# Single-residue changes in a minibinder against a *Steinernema hermaphroditum* C-type lectin domain-containing protein

Target sequence: MNNGATYLRFARVQGPVSSNILMGLMIWRYVLFSFLTLSALLAENASNSIVQNSDFWYVINPNHLSFEEAEQYCILLKGHLASIHSVSEQKLVKQLIKLHGFNKYYAARLGAVRLPNTTTFAWTDQSAWDFDDWQRTEPSVAEGEDTVTMFFGGWVAIDREENLISVCKVPASALRKAMKKLINND

Starting binder sequence: MIELTREEKRELIRLSRTPGKPLTEYERELYEKLKEILEETGDFSDIEEDYLEWLDEQIEKSEN

The predicted pose of the binder on its target:
Amino acid sequence: MNNGATYLRFARVQGPVSSNILMGLMIWRYVLFSFLTLSALLAENASNSIVQNSDFWYVINPNHLSFEEAEQYCILLKGHLASIHSVSEQKLVKQLIKLHGFNKYYAARLGAVRLPNTTTFAWTDQSAWDFDDWQRTEPSVAEGEDTVTMFFGGWVAIDREENLISVCKVPASALRKAMKKLINND
Amino acid sequence: MIELTREEKRELIRLSRTPGKPLTEYERELYEKLKEILEETGDFSDIEEDYLEWLDEQIEKSEN
Repeated sequence: MNNGATYLRFARVQGPVSSNILMGLMIWRYVLFSFLTLSALLAENASNSIVQNSDFWYVINPNHLSFEEAEQYCILLKGHLASIHSVSEQKLVKQLIKLHGFNKYYAARLGAVRLPNTTTFAWTDQSAWDFDDWQRTEPSVAEGEDTVTMFFGGWVAIDREENLISVCKVPASALRKAMKKLINND
Repeated sequence: MIELTREEKRELIRLSRTPGKPLTEYERELYEKLKEILEETGDFSDIEEDYLEWLDEQIEKSEN
């Protein structure tokens, strides 16, 4: 059985050895890995996995993850699972999911979670809950269905343990700061 | 008007995680229902047309 893992491979960092040649190889491996990561992000933008507006980048995470795992992935990108605050933002995220979902599905996690012991949802990025686009009969009140996925352009409550692809929303300012740090070796 | 029930939505979301697997009769009927709903909405993008073609392929595979 082939488990065709499509995850990015991390190059193994060789341990320190008191040789200038081995130290040089370790440094070049780190530089190459950083360059490959940037190149992968640029290729992903060209492959319909990234879209932006003036303030944010929206990035598809193609790994099928639980709510908590998906949020942690987005935090590593200096963002959160996507919040949506307007019709235009809903359309932009819907289009991104549709383009990526060319591979067989139209479902992706958003950054909404039901607050404990309430019927109220909140965004993981702590932005105001000022917009929704629930499908008819949603949100479900079934036990454990306290997170949200986009499904064919509307919102559906889904179990937090369901493994789905997801959308990260990353502030453009955070991305610029990370790029400045990389260029300046900060 | 044809609509998906809550349980049908969950099943379709679950199915989307395992593309290309052999479909049970129930799962094929869900895909046929989804296809009918998407055709009824009448707002097809290039992406949605490609998805309808993909659904047809999955349904045909399940019949063989």

All structures and outcomes described here are computed predictions, and none has been tested experimentally.

## Trial 1: T41R

Binder T41, in helix 2, has no persistent contact with the target. Replacing it with arginine is predicted to be neutral. R41 does not engage the target either, which probably explains the result, although binder R14 picks up a salt bridge to target E162. The starting design remains the incumbent.

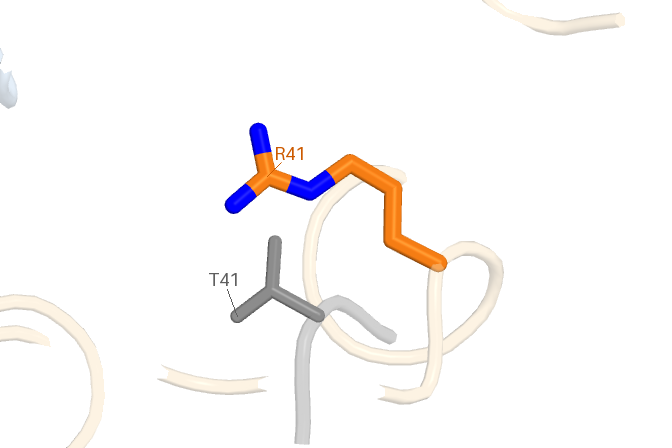
T41R, with no target residue near enough to draw; close-ups show the old side chain in gray, the new one in orange and target residues in blue. Each close-up shows one of several predicted models, with close polar atoms joined by dashes; the text counts only contacts that most of the models share.

## Trial 2: L12K

Binder L12, in helix 1, rests against F151 on a target strand. With lysine here, the design is predicted to bind far worse, and no reliable binding arrangement emerges. A charged group is probably poorly tolerated against this hydrophobic ring. The change is dropped.

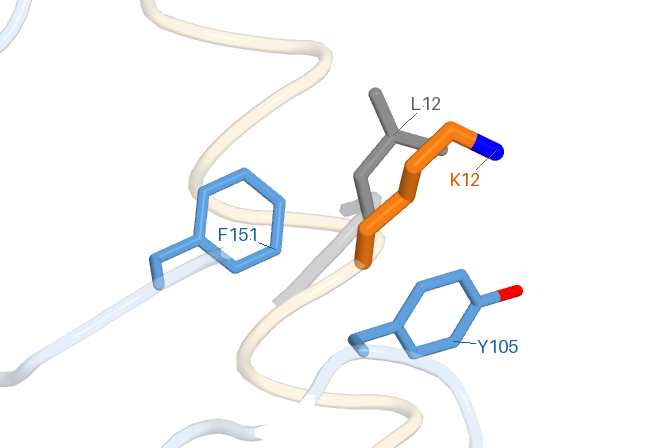
L12K with target Y105 and F151.

## Trial 3: R6N

Binder R6, in helix 1, only grazes target S140 and E145. Computed binding goes up with asparagine. N6 forms a hydrogen bond to target T137, while binder R14 engages target E162 and binder D50 meets target N103. A short amide seems to fit this polar loop better than a long, flexible arginine. The R6N design becomes the incumbent.

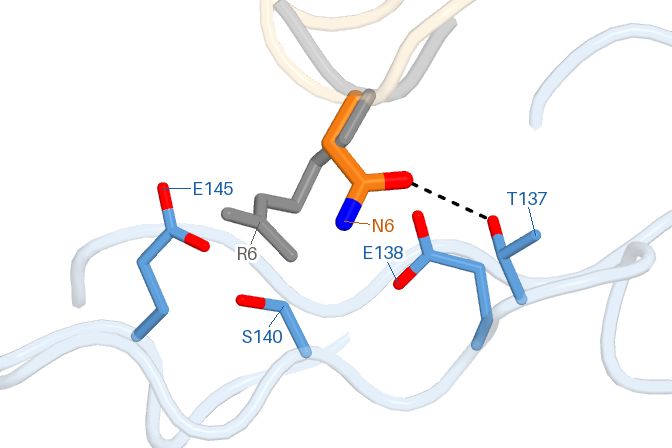
R6N with target T137, E138, S140 and E145.

## Trial 4: T41R

Arginine again replaces the non-contacting binder T41, now in the presence of N6. The variant is expected to be a weaker binder than the incumbent. R41 forms a salt bridge to target D133, but the binder moves: its K9 loses hydrogen bonds to target Q135 and T137, and its R10 loses a salt bridge to target E138. The new ion pair apparently fails to repay these losses, and T41 stays.

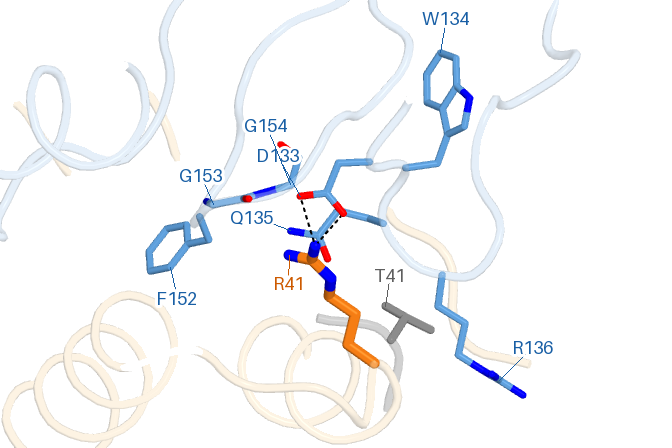
T41R with target D133, Q135, R136 and F152, the old binder laid onto the new pose.

## Trial 5: E3T

Binder E3, in the N-terminal loop, lies against target R136 and forms a salt bridge with it. The change to threonine is predicted to be deleterious. T3 makes no lasting contact, the binder settles differently, and its L4 and K9 leave target F151. Threonine probably lacks the reach and charge to hold R136, so E3 is retained.

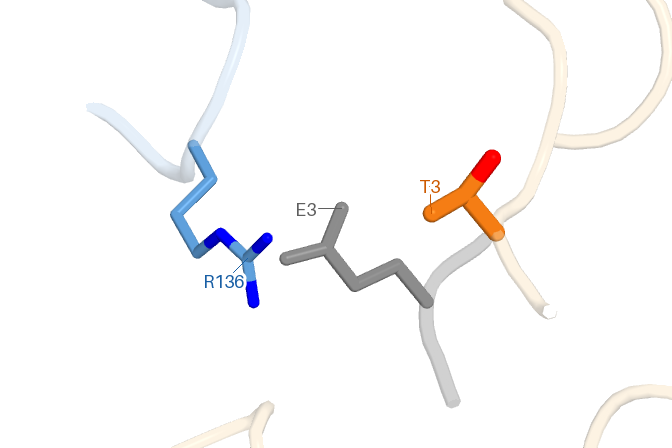
E3T with target R136.

## Trial 6: S16I

Binder S16, in helix 1, sits against target Y105. Computed binding goes down sharply with isoleucine. I16 touches target Y106 and F151 instead, and binder L4 loses contact with F151. Although a hydrophobic residue might seem suited to these aromatic neighbours, the branched side chain may crowd a space that fits serine. The incumbent stands.

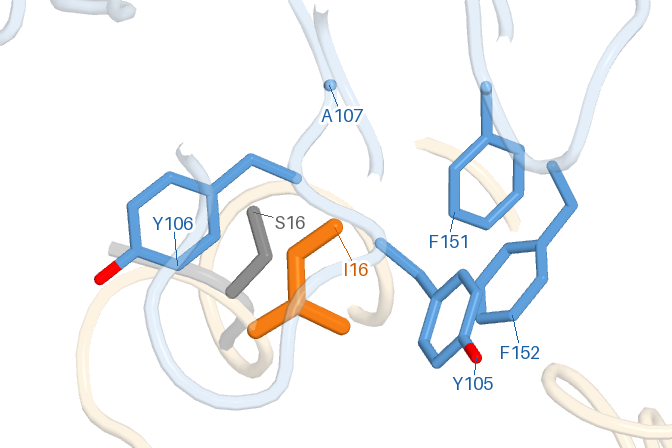
S16I with target Y105, Y106, F151 and F152.

## Trial 7: P19G

Binder P19, in the loop after helix 1, leans on target K104. The glycine variant is predicted to bind worse. G19 makes no sustained contact, and binder K9, S16 and L38 lose interactions with target Q135, Y105 and F152, respectively. Removing the proline ring takes away a contact surface and probably loosens the loop. P19 is kept.

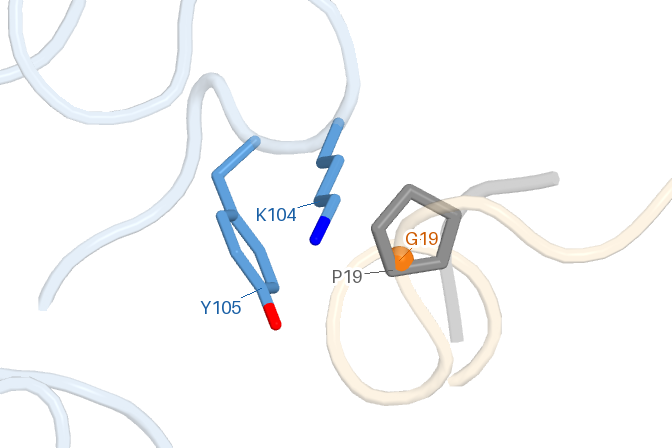
P19G with target K104 and Y105.

## Trial 8: E48A

Binder E48, in helix 3, lies along the target's helical residue K98 and pairs with its charge. Alanine is expected to give a weaker binder. A48 no longer engages the target, and the binder repositions, bringing its W54 to target N103 while its R10 loses target E138 and A157. The acidic side chain probably helps to register helix 3 against K98. The change is not adopted.

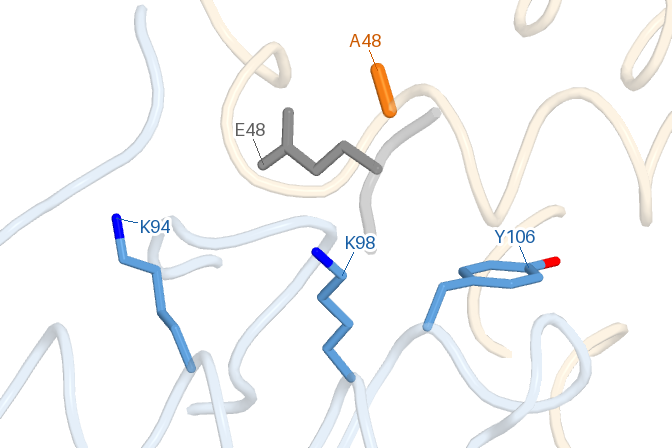
E48A with target K94, K98 and Y106.

## Trial 9: I13Y

Binder I13, in helix 1, nestles among target A107, F151, V156, I158 and L164. Tyrosine here is predicted to be strongly deleterious, leaving no dependable model of the complex. This hydrophobic patch probably cannot accommodate a large ring with a polar tip. The incumbent is unchanged.

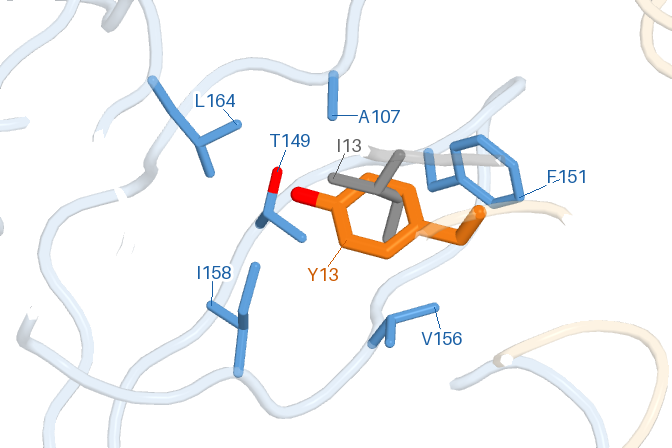
I13Y with target A107, F151, V156, I158 and L164.

## Trial 10: I47Y

Binder I47, in helix 3, contacts target K98 and L99. On substitution with tyrosine, computed binding goes down. Y47 retains only K98, and binder D50 and Y51 both part from target N103. The bulkier side chain may prevent helix 3 from seating as closely, and I47 stays.

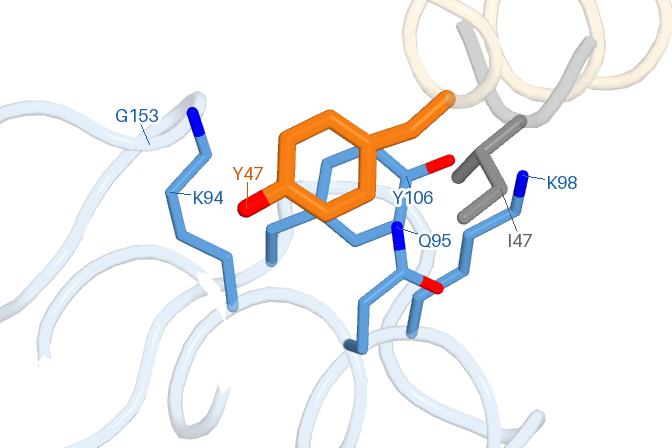
I47Y with target K94, Q95, K98 and Y106, the old binder laid onto the new pose.

## Trial 11: I13V

Valine shortens binder I13, which touches target A107, F151, V156, I158 and L164. The variant is predicted to bind worse. V13 no longer reaches A107 or V156, and the binder shifts, with its N6 trading target T137 for S140. Taken with I13Y, this suggests a size-sensitive site that valine underfills and tyrosine overfills. Isoleucine is retained.

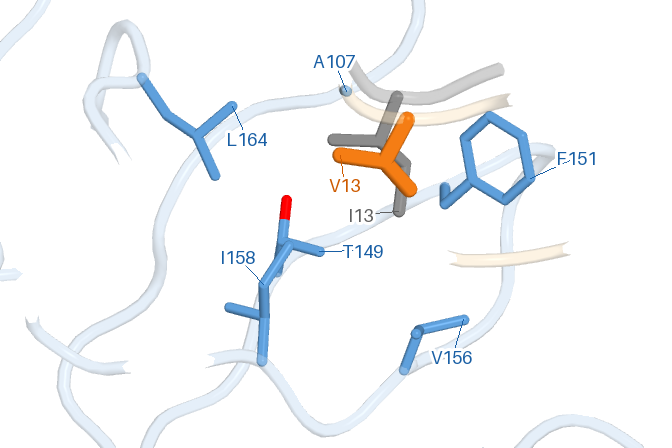
I13V with target A107, F151, V156, I158 and L164.

## Trial 12: K9L

Binder K9, in helix 1, forms hydrogen bonds to target Q135, T137 and the R136 backbone, pairs with E138 and lies against F151. Leucine is expected to make a much weaker binder, and the complex cannot be modelled with confidence. Its side chain offers no hydrogen bonds to the polar loop, which likely accounts for the loss. The change is discarded.

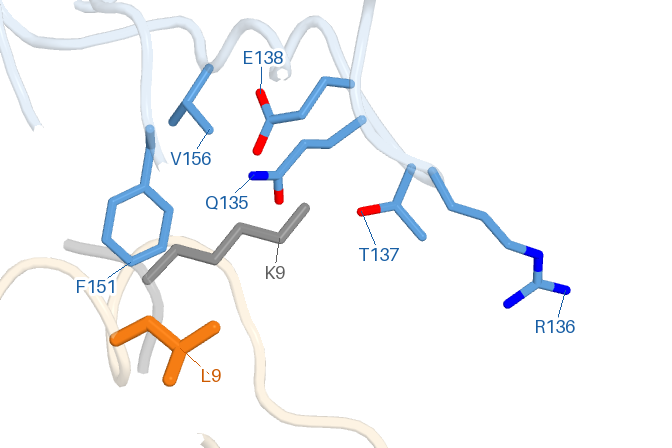
K9L with target Q135, R136, T137, E138 and F151, the variant laid onto the earlier design's pose.

## Trial 13: K9Y

Tyrosine now replaces binder K9, the residue linking the target's Q135–E138 loop to F151. This design is predicted to bind far better. Y9 keeps the hydrogen bond to the R136 backbone and fits against target Q135, E138, F151 and V156. The binder reorients, and its M1, I2 and E3 gain contacts with target R136 or T137, although E3 loses its salt bridge and N6 its earlier hydrogen bond to T137.

Positive charge is therefore not required at position 9. Tyrosine probably succeeds where leucine does not because it combines a broad nonpolar surface with a hydrogen-bond donor. The R6N+K9Y design becomes the incumbent.

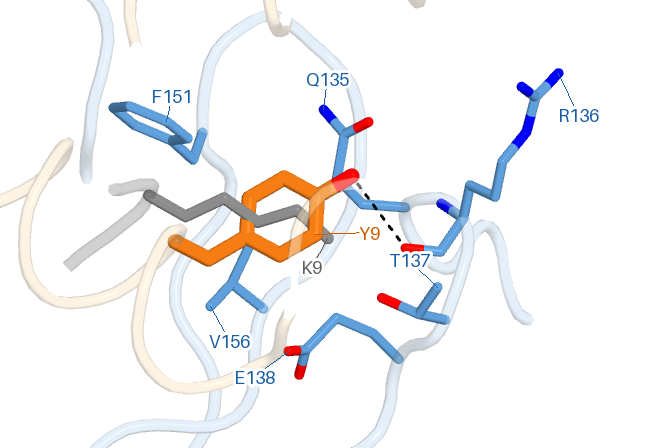
K9Y with target Q135, R136, E138, F151 and V156.

## Trial 14: L4Y

Binder L4, in the N-terminal loop, forms a hydrogen bond to target T137 through its backbone. With tyrosine, computed binding goes down steeply and no credible bound arrangement is found. The contacts do not explain this, since tyrosine could make the same backbone bond, but the larger ring may distort the loop. L4 is kept.

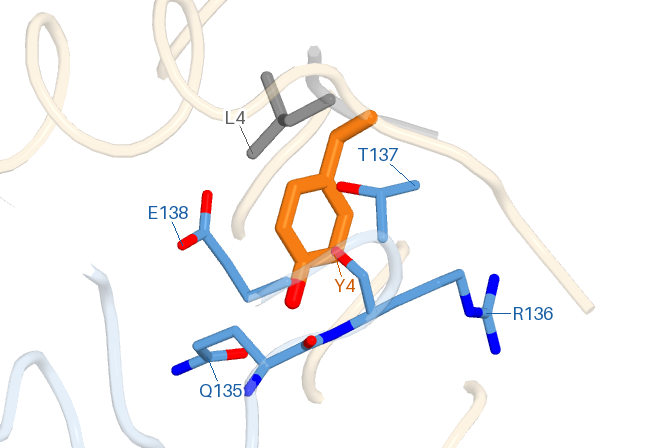
L4Y with target Q135, R136, T137 and E138, the variant laid onto the earlier design's pose.

## Trial 15: W54F

Binder W54, in helix 3, touches target N103, K104, Y105, Y106 and F152 and forms a hydrogen bond to the K104 backbone. Phenylalanine is predicted to be strongly deleterious. F54 reaches only Y105, and binder I2, L34 and E40 also lose target contacts. Both the breadth of the indole ring and its NH donor probably matter. The incumbent stands.

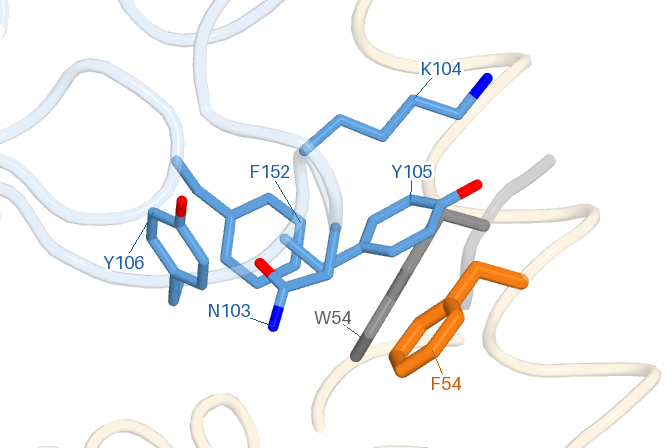
W54F with target N103, K104, Y105, Y106 and F152.

## Trial 16: T41R

In the R6N+K9Y incumbent, binder T41 just brushes target R136. Changing it to arginine is expected to yield a weaker binder. R41 again pairs with target D133, and binder E48 and Y51 gain target K94, but binder W54 loses its hydrogen bond to the K104 backbone and R14 fits less closely against target E162. As in trial 4, reaching D133 seems to cost more valuable contacts elsewhere. T41 remains.

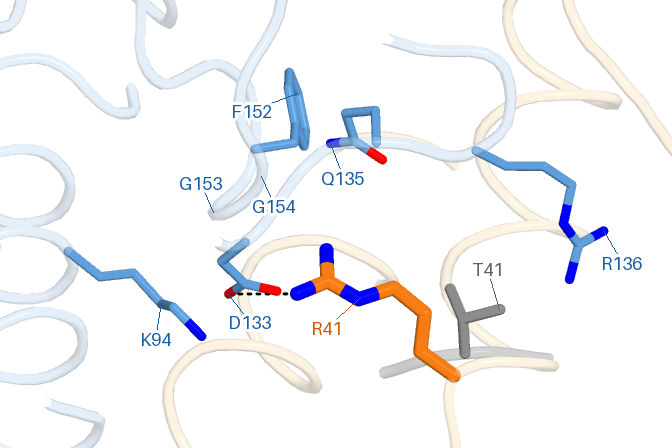
T41R with target K94, D133, Q135 and R136.

## Trial 17: E3T

Binder E3 now lies against target R136 and T137 without a salt bridge. The threonine variant is predicted to bind far worse. T3 falls out of contact, and binder R14 and Y51 loosen their hold on target E162 and G153, respectively. Because E3T is unfavourable with or without a salt bridge to lose, side-chain reach probably matters apart from charge. E3 is retained.

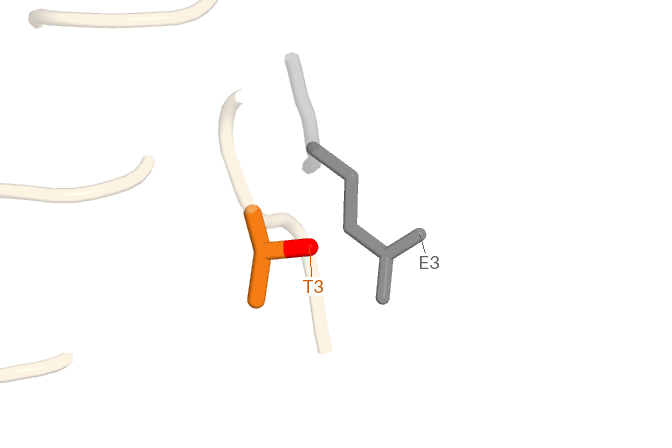
E3T, the old binder laid onto the new pose, with no target residue near enough to draw.

## Final design

The best design overall carries R6N+K9Y. It has a confidently modelled interface and is predicted to bind far better than the starting design.

Final binder sequence: MIELTNEEYRELIRLSRTPGKPLTEYERELYEKLKEILEETGDFSDIEEDYLEWLDEQIEKSEN

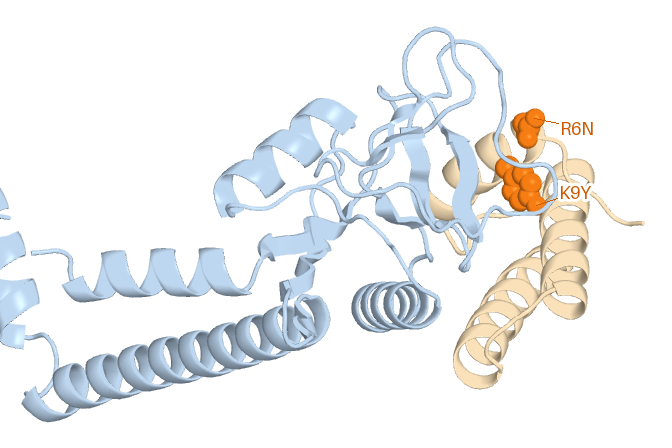
The whole final complex, with the target in pale blue, the binder in pale orange and the side chains that differ from the start as orange spheres.

## What the target asks of a binder

The predictions favor a well-fitted hydrophobic centre on target F151, V156 and I158, supplied by binder Y9, L12 and I13. Position 9 does best with an aromatic side chain that can also donate a hydrogen bond to the R136 backbone. Position 12 favors leucine over a charged residue, and position 13 isoleucine over a smaller or larger one.

Along the target's Q135–S140 loop, the predictions favor a short polar residue at binder position 6, glutamate at 3 and leucine at 4. On the other flank, they favor tryptophan at 54 to span target N103–Y106 and F152, with isoleucine at 47 near K98. Binder L34, L38, Y51 and L55 also cover target F152, and R10, R14 and R17 pair with target E145 or E162, although these positions are not varied. Before K9Y, serine at 16, proline at 19 and glutamate at 48 are each preferred to the one alternative tried.

The changes to avoid, according to the predictions, are added bulk at binder positions 4, 13, 16 and 47, charge at 12, and loss of reach or hydrogen bonding at 3, 9 and 54. Arginine at 41 is also best avoided, because its salt bridge to target D133 comes with losses elsewhere in the interface.